# Reading a nanobody's interface with a biotin carrier protein

The target, the biotin carboxyl carrier protein subunit of acetyl-CoA carboxylase from Pseudomonadota, had this sequence: MASHIAGNVWQVLVHAGDSVKQGDALVVVESMKMEFPVTAPADGTVWKVFCNEGAQISAGQDLLVLQAGEDA

The binder, a 122-residue nanobody, started as: QVQLQESGGGLVQPGGSLTLSCAASGYNIISIQMGWFRQAPGKENEGVAAIDYFGRGITYADSVKGRFTISRDNAKDTVYLRMNSLKPEDTAIYYCASIILDRRSRKLRLYWGQGTQVTVSS

Modelled complex:
Amino acid sequence: MASHIAGNVWQVLVHAGDSVKQGDALVVVESMKMEFPVTAPADGTVWKVFCNEGAQISAGQDLLVLQAGEDA
Amino acid sequence: QVQLQESGGGLVQPGGSLTLSCAASGYNIISIQMGWFRQAPGKENEGVAAIDYFGRGITYADSVKGRFTISRDNAKDTVYLRMNSLKPEDTAIYYCASIILDRRSRKLRLYWGQGTQVTVSS
Repeated sequence: MASHIAGNVWQVLVHAGDSVKQGDALVVVESMKMEFPVTAPADGTVWKVFCNEGAQISAGQDLLVLQAGEDA
Repeated sequence: QVQLQESGGGLVQPGGSLTLSCAASGYNIISIQMGWFRQAPGKENEGVAAIDYFGRGITYADSVKGRFTISRDNAKDTVYLRMNSLKPEDTAIYYCASIILDRRSRKLRLYWGQGTQVTVSS
């Protein structure tokens, strides 16, 4: 039936330790001819990056940890 | 824990219209980006439309530009796909997808729903 794979990691634009501002692109996911930028929801610091360029993404898979300037 | 629930699919005649919706739910989450992709029988997945949290980063597949409109309601964590001028080649299972921030763990994850069937009969 249907595939549950939504896409691949096209670009990883940040490293652990990077500071980011709201709206900054962090990772670009590519799903069959469409780029899908994952953007920061708030200012913060990238704590960890779990994904690698070229890797497939499964549902619920961790992409990265973003420590916001305030706790959520 | 995180659920994406699509609705609005169905059978429609060529030239007709449908509006799909997808609500994201979960404990302590924010839907960052939301979008739609589709899978037609015997074909690979095709991205259809995506919208960022602020409603400014909107992308459409070339095959649907001018016919489909994506929008979102952040208060409801819901994305909509208004589909006009439907063609038989739009027949597919339409999946909602979202990049979701888990506010407690601060992890970003991609989720998608179970899909809703859209059939455009010729």

The starting design occupied a site built from strands and their neighboring loops. Its CDR1 and CDR2 faced the target's Met34, Phe36, Pro37 and Pro41. Its CDR3 ran along target residues Gly60 to Gln67, pairing backbone to backbone and forming salt bridges with target Asp62.

Every structure and outcome here was predicted by computer, and none was measured. Numbering runs sequentially along each chain, with no antibody scheme, and all edits were to the binder.

## 1. Thr59→Gly, Arg109→Leu

The first candidate, with Thr59→Gly in CDR2 and Arg109→Leu in CDR3, was predicted to bind more weakly than the starting design. Thr59 had rested against target Met34, while Arg109 had lain over target Gly60 and Gln61 and paired with Asp62. Losing both packing and charge may have mattered, but the new complex was too uncertain to tell.

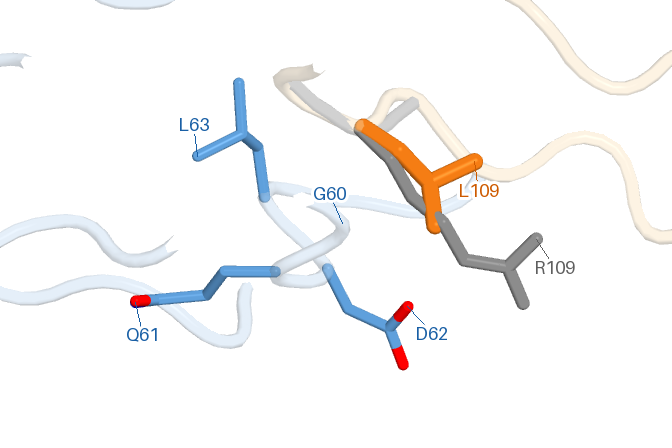
Arg109→Leu is shown near target Gly60 to Leu63, with the old side chain gray, the new one orange and the target blue. The close-ups each come from a single predicted structure, whose polar contacts are dashed; the text counts only contacts that most of the models share.

## 2. Arg103→Tyr, Leu108→Tyr, Tyr111→Asn

Together, the CDR3 edits Arg103→Tyr, Leu108→Tyr and Tyr111→Asn were computed to be unfavorable. Arg103 had lacked a lasting partner, and Tyr111 had touched target Gly60. Leu108 had hydrogen-bonded through its backbone to target Leu63 and Leu64 while nestling against the latter. Tyrosine may have been too bulky there, though no reliable binding geometry emerged.

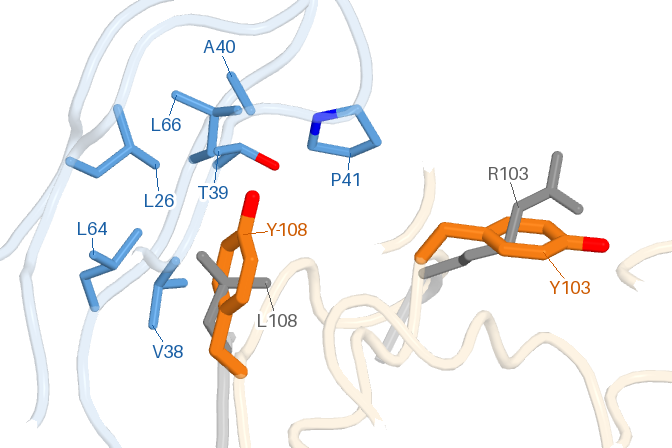
Leu108→Tyr and Arg103→Tyr are shown with target Leu26, Val38, Pro41, Leu64 and Leu66.

## 3. Arg103→Ser, Leu110→Ala

The calculation favored Arg103→Ser with Leu110→Ala, and both CDR3 edits were carried forward. Position 103 remained free of the target. Alanine gave up leucine's contact with target Ile57, but its backbone now bonded to target Gln61 as well as Gly60. Binder Gly47 also gained a backbone hydrogen bond to target Ser31. Perhaps the smaller side chain let the backbones settle closer.

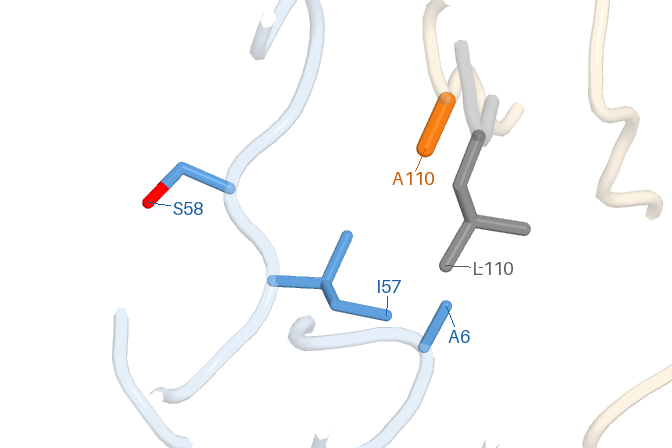
Leu110→Ala is shown beside target Ala6, Ile57 and Ser58.

## 4. Ile32→Met, Ser105→Arg, Ala110→His

Combining Ile32→Met in CDR1 with Ser105→Arg and Ala110→His in CDR3 was strongly disfavored relative to the best design so far. Ile32 had leaned on target Pro41, and Ser105 had only grazed target Val65. A polar ring at 110 might have disturbed the backbone pairing, but without a trustworthy complex no edit could be singled out.

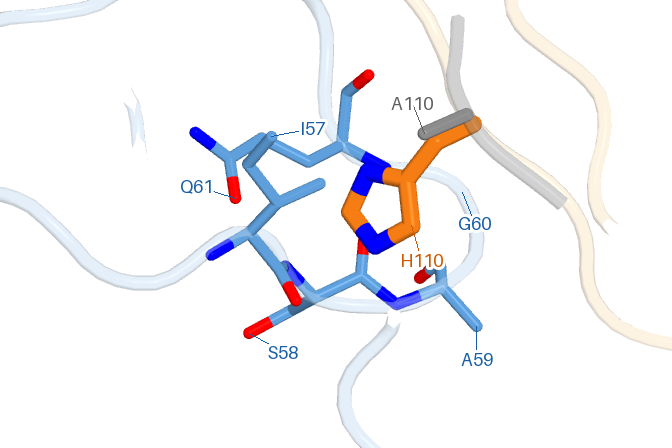
Ala110→His is shown near target Ile57 to Gln61, with the variant laid onto the earlier design's pose.

## 5. Asp52→Asn, Ser105→Phe, Arg109→Lys

Weaker binding was predicted for Asp52→Asn in CDR2 together with Ser105→Phe and Arg109→Lys. Position 52 lost its faint contact with target Thr39, and Phe105 merely brushed target Val65, probably leaving a greasy ring exposed. Lys109 preserved the salt bridge to target Asp62 but no longer covered Gly60. Nearby, binder Lys107 traded target Phe50 for Val65.

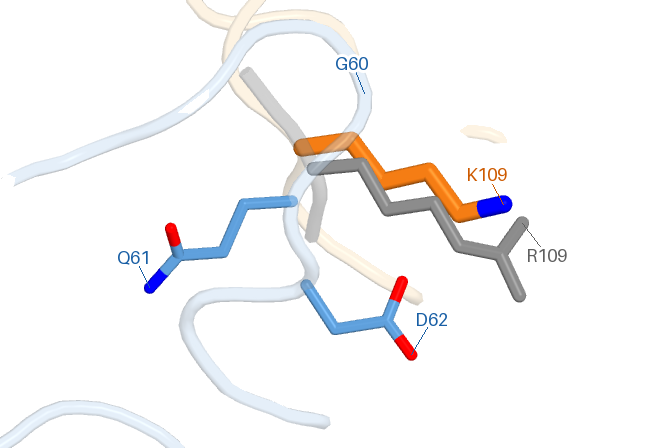
Arg109→Lys is shown with target Gly60, Gln61 and Asp62.

## 6. Thr59→Ile, Arg109→Gly

The pair Thr59→Ile and Arg109→Gly was computed to be unfavorable, and its placement on the target was uncertain. Isoleucine removed a hydroxyl beside target Met34. Glycine removed the side chain that had reached target Asp62, and it may also have loosened CDR3.

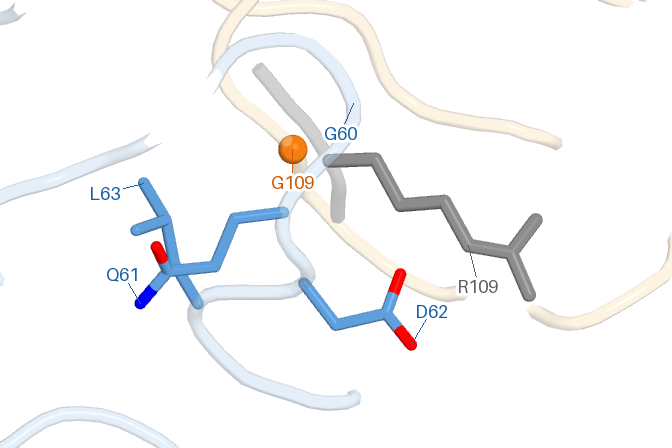
Arg109→Gly is shown with target Gly60 to Leu63.

## 7. Arg109→Ser

On its own, Arg109→Ser left predicted binding about unchanged and was not kept. Serine replaced the salt bridge to target Asp62 with a hydrogen bond and gave up the packing over Gly60 and Gln61. Apparently a small polar partner could satisfy this acid, so lost charge alone was a poor explanation for the earlier setbacks involving 109.

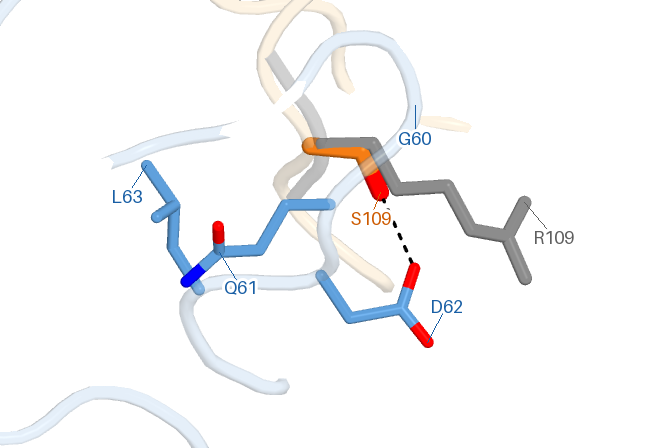
Arg109→Ser is shown alongside target Gly60 to Leu63.

## 8. Gln33→Trp, Arg106→Ser

Gln33→Trp in CDR1 and Arg106→Ser in CDR3 were computed to be roughly neutral together, and neither was retained. Tryptophan stayed against target Phe36 and reached Val38, but lost glutamine's hydrogen bond to the Pro37 backbone. Ser106 maintained the backbone pairing with target Leu66 and hydrogen-bonded to Gln67. Gains and losses may have cancelled.

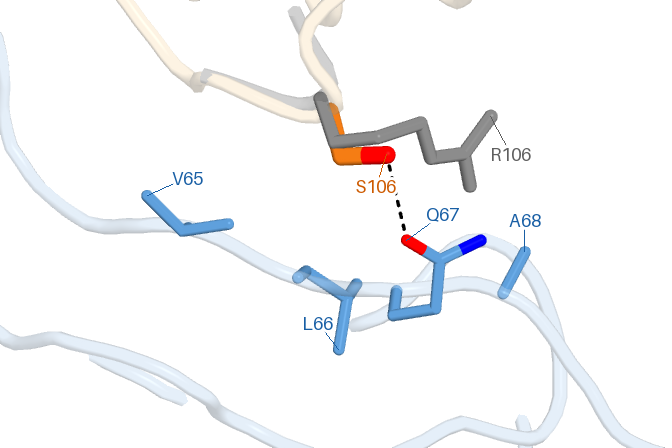
Arg106→Ser is shown with target Val65 to Ala68.

## 9. Ile32→Met, Arg56→Asn, Leu108→Glu

A candidate carrying Ile32→Met, Arg56→Asn and Leu108→Glu was predicted to bind more weakly. Arg56, in CDR2, had made no persistent contact, whereas the other two residues had met nonpolar partners, target Pro41 and Leu64. Burying glutamate beside a leucine would be costly, though the modelled complex was too doubtful to confirm that cause.

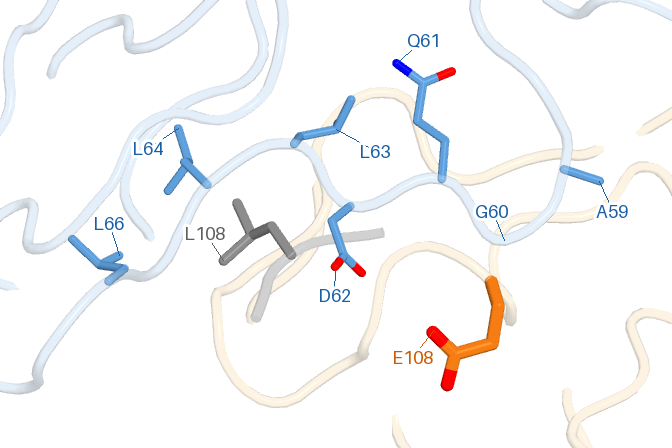
Leu108→Glu is shown near target Asp62, Leu63, Leu64 and Leu66, with the variant laid onto the earlier design's pose.

## 10. Gly57→Ile, Ser103→Arg

With Gly57→Ile in CDR2 and Ser103→Arg, the nanobody was predicted to bind more tightly, and this became the best design so far. Glycine had offered the target nothing, but the new isoleucine lay against target Phe36 and Pro37. The restored Arg103 still had no stable partner. The added hydrophobic contact was therefore the likelier cause, although it was not tested alone.

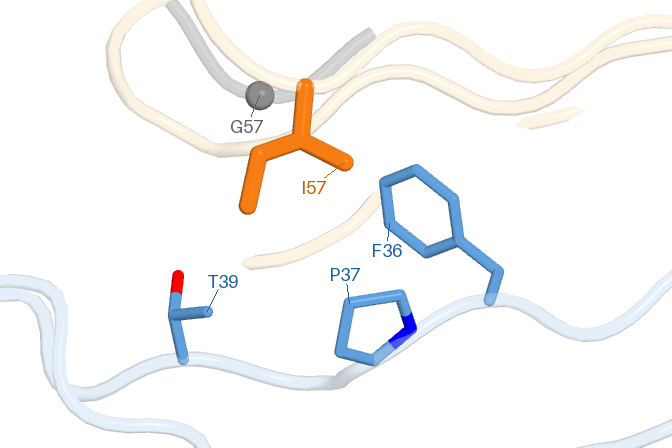
Gly57→Ile is shown with target Phe36, Pro37 and Thr39.

## 11. Thr59→Val, Lys107→Arg, Leu108→Asp

Thr59→Val, Lys107→Arg and Leu108→Asp proved highly unfavorable in the calculation. Val59 still met target Met34 but exchanged Phe36 for Pro37. In CDR3, position 107 lost target Phe50 and its salt bridge to Asp62, and position 108 lost its hold on target Leu63 and Leu64. The short, charged aspartate plausibly pulled this stretch away from a nonpolar surface.

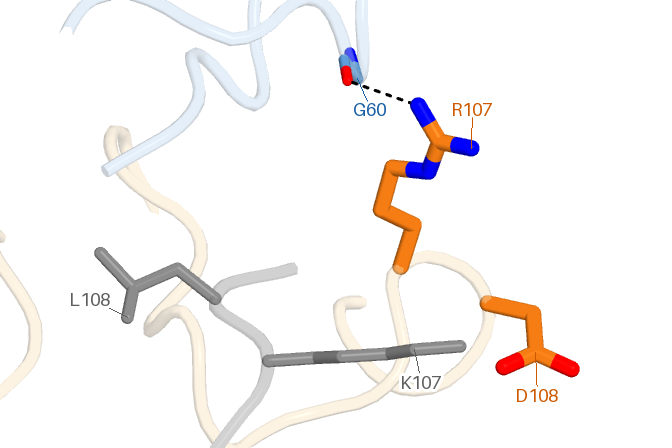
Leu108→Asp and Lys107→Arg are shown with target Gly60, the old binder laid onto the new pose.

## 12. Ala110→Leu

The single edit Ala110→Leu was predicted to weaken binding greatly. Leucine regained target Ile57 but lost the backbone bond to Gln61. The framework's contacts changed too: binder Asn45 and Gly47 lost hydrogen bonds to target Ile5 and Ser31, and binder Phe37 moved from target Ala6 to Ser31 and Phe36. In this background, the larger side chain seemed to shift how the nanobody sat.

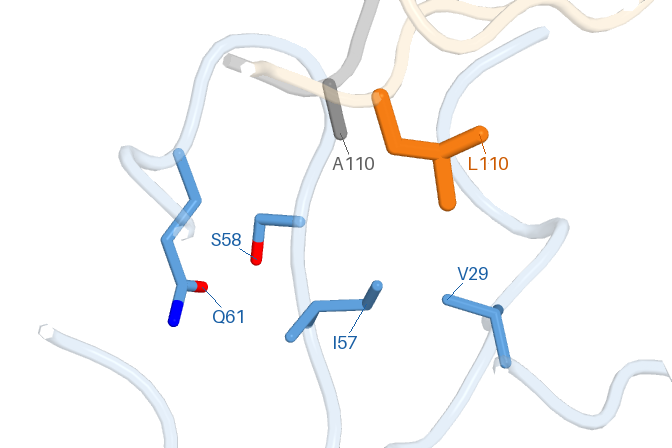
Ala110→Leu is shown with target Val29, Ile57, Ser58 and Gln61.

## 13. Ile57→Tyr, Arg106→Met

The calculation disfavored Ile57→Tyr with Arg106→Met. Binder Tyr57 kept target Phe36 and Pro37 and extended to Thr39. Met106 remained paired with the backbone of target Leu66, but nonpolar packing replaced arginine's additional hydrogen bond. Binder Gly47 also lost its bond to target Ser31. The broader contact may not have repaid those polar losses.

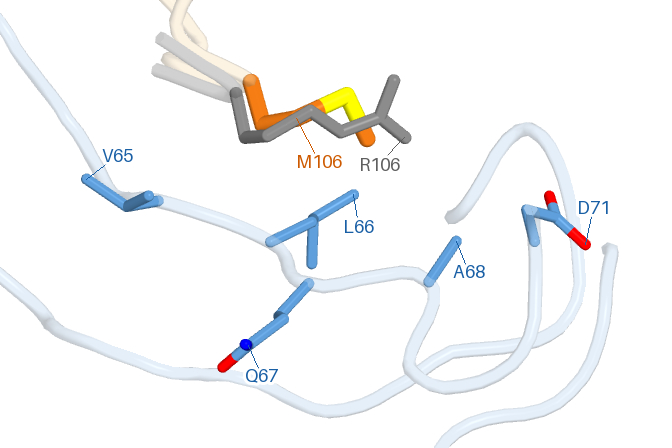
Arg106→Met is shown with target Val65 to Ala68 and Asp71.

## 14. Ile99→Pro, Arg106→Lys

Predicted affinity fell with the CDR3 edits Ile99→Pro and Arg106→Lys. Ile99 had bridged target Val38 and Leu63, while proline reached only Val38. Lys106 lay along target Trp47, Leu66 and Gln67 and kept the backbone pairing, but binder Lys107 and Tyr111 lost packing against target Asp62 and Gly60. Proline may have distorted the base of the loop.

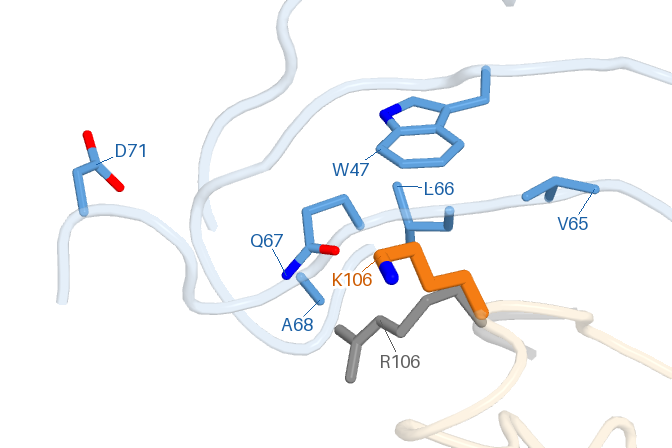
Arg106→Lys is shown with target Trp47, Val65 to Ala68 and Asp71.

## 15. Gln33→Pro

Gln33→Pro alone was computed to be favorable and was carried forward. By this stage glutamine had touched only target Phe36, whereas proline met both Phe36 and Val38. Binder Ile30 gained target Pro41, and binder Arg106 gained target Trp47. Tryptophan had also reached Val38, in a candidate with no net gain, so proline's compactness or its stiffening of CDR1 may have contributed.

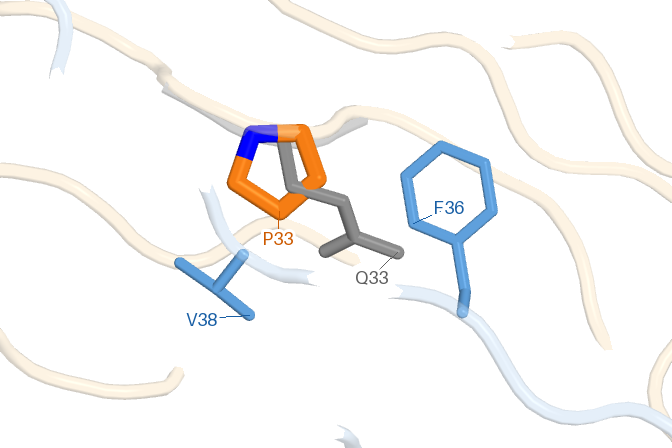
Gln33→Pro is shown beside target Phe36 and Val38.

## 16. Phe54→Leu, Arg103→Leu, Leu108→Glu

Much weaker binding was predicted for Phe54→Leu, Arg103→Leu and Leu108→Glu, with no dependable arrangement of the complex. Phe54, in CDR2, had spanned target Gln22 and Pro41, and Arg103 had skimmed target Glu70. Once again an acid replaced the leucine facing target Leu64, making it a recurring suspect, though never an isolated one.

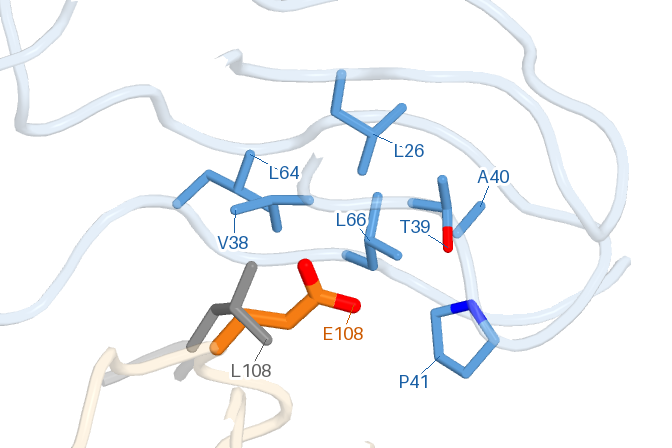
Leu108→Glu is shown with target Leu26, Val38, Pro41, Leu64 and Leu66.

## 17. Tyr53→Phe, Lys107→Tyr, Ala110→Leu

Tyr53→Phe in CDR2, with Lys107→Tyr and Ala110→Leu, was favored by the calculation, and all three were kept. Phe53 settled against target Pro41, which tyrosine had scarcely reached. Tyr107 surrendered the salt bridge to target Asp62 but spread across Phe50, Asp62 and Val65.

Leu110 contacted target Ala6, Ile57, Ser58 and Ala59, this time keeping its backbone bonds to both Gly60 and Gln61. The same edit had been strongly disfavored alone, so the new aromatics, or the earlier Pro33, may have seated the nanobody in a way that accommodated it.

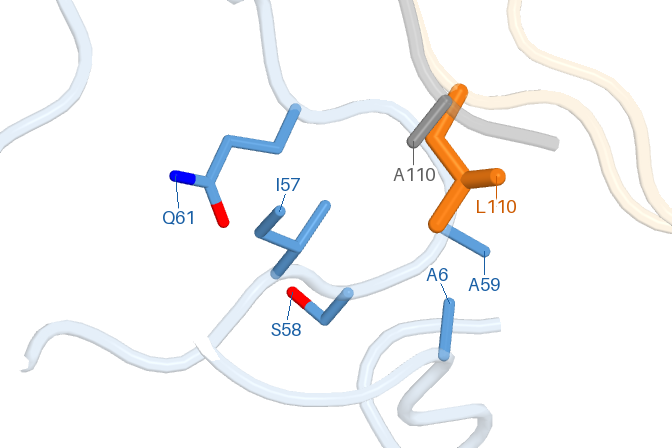
Ala110→Leu is shown with target Ala6, Ile57, Ser58, Ala59 and Gln61.

## What this target wants from a binder

That last candidate was the best overall, with a confidently modelled interface and far tighter predicted binding than the start. It differed by Gln33→Pro, Tyr53→Phe, Gly57→Ile and Lys107→Tyr, since positions 103 and 110 had returned to their original residues.

Its sequence was: QVQLQESGGGLVQPGGSLTLSCAASGYNIISIPMGWFRQAPGKENEGVAAIDFFGRIITYADSVKGRFTISRDNAKDTVYLRMNSLKPEDTAIYYCASIILDRRSRYLRLYWGQGTQVTVSS

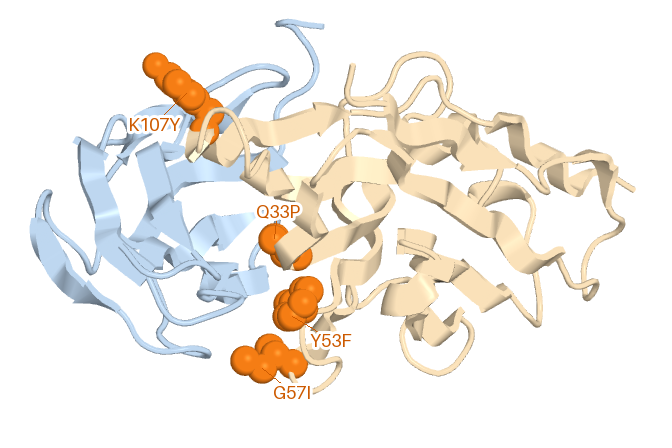
The whole final complex is shown with the target pale blue, the binder pale orange and the side chains that differ from the start as orange spheres.

The predictions favored nonpolar coverage of the target's Phe36, Pro37, Val38 and Pro41. Binder Pro33 had the clearest individual support, while Ile57 and Phe53 arrived alongside other edits. Binder Ile32 and Ile99 completed that surface, with Thr59 beside target Met34.

They also favored a CDR3 whose backbone paired with the target at binder positions 106, 108 and 110. The preferred design placed an aromatic at 107 against target Phe50 and Val65, and leucine at 108 against target Leu64. Position 109 accepted arginine or serine as a polar partner for target Asp62. At 110, the choice between alanine and leucine depended on context, with the favored candidates preserving the backbone bond to target Gln61.

The edits to avoid, on these predictions, were acids or tyrosine at 108, proline at 99, methionine at 32 and replacements for Thr59, although each was tested only in combination. Above all, the calculation appeared to reward added packing that left the backbone hydrogen bonds intact.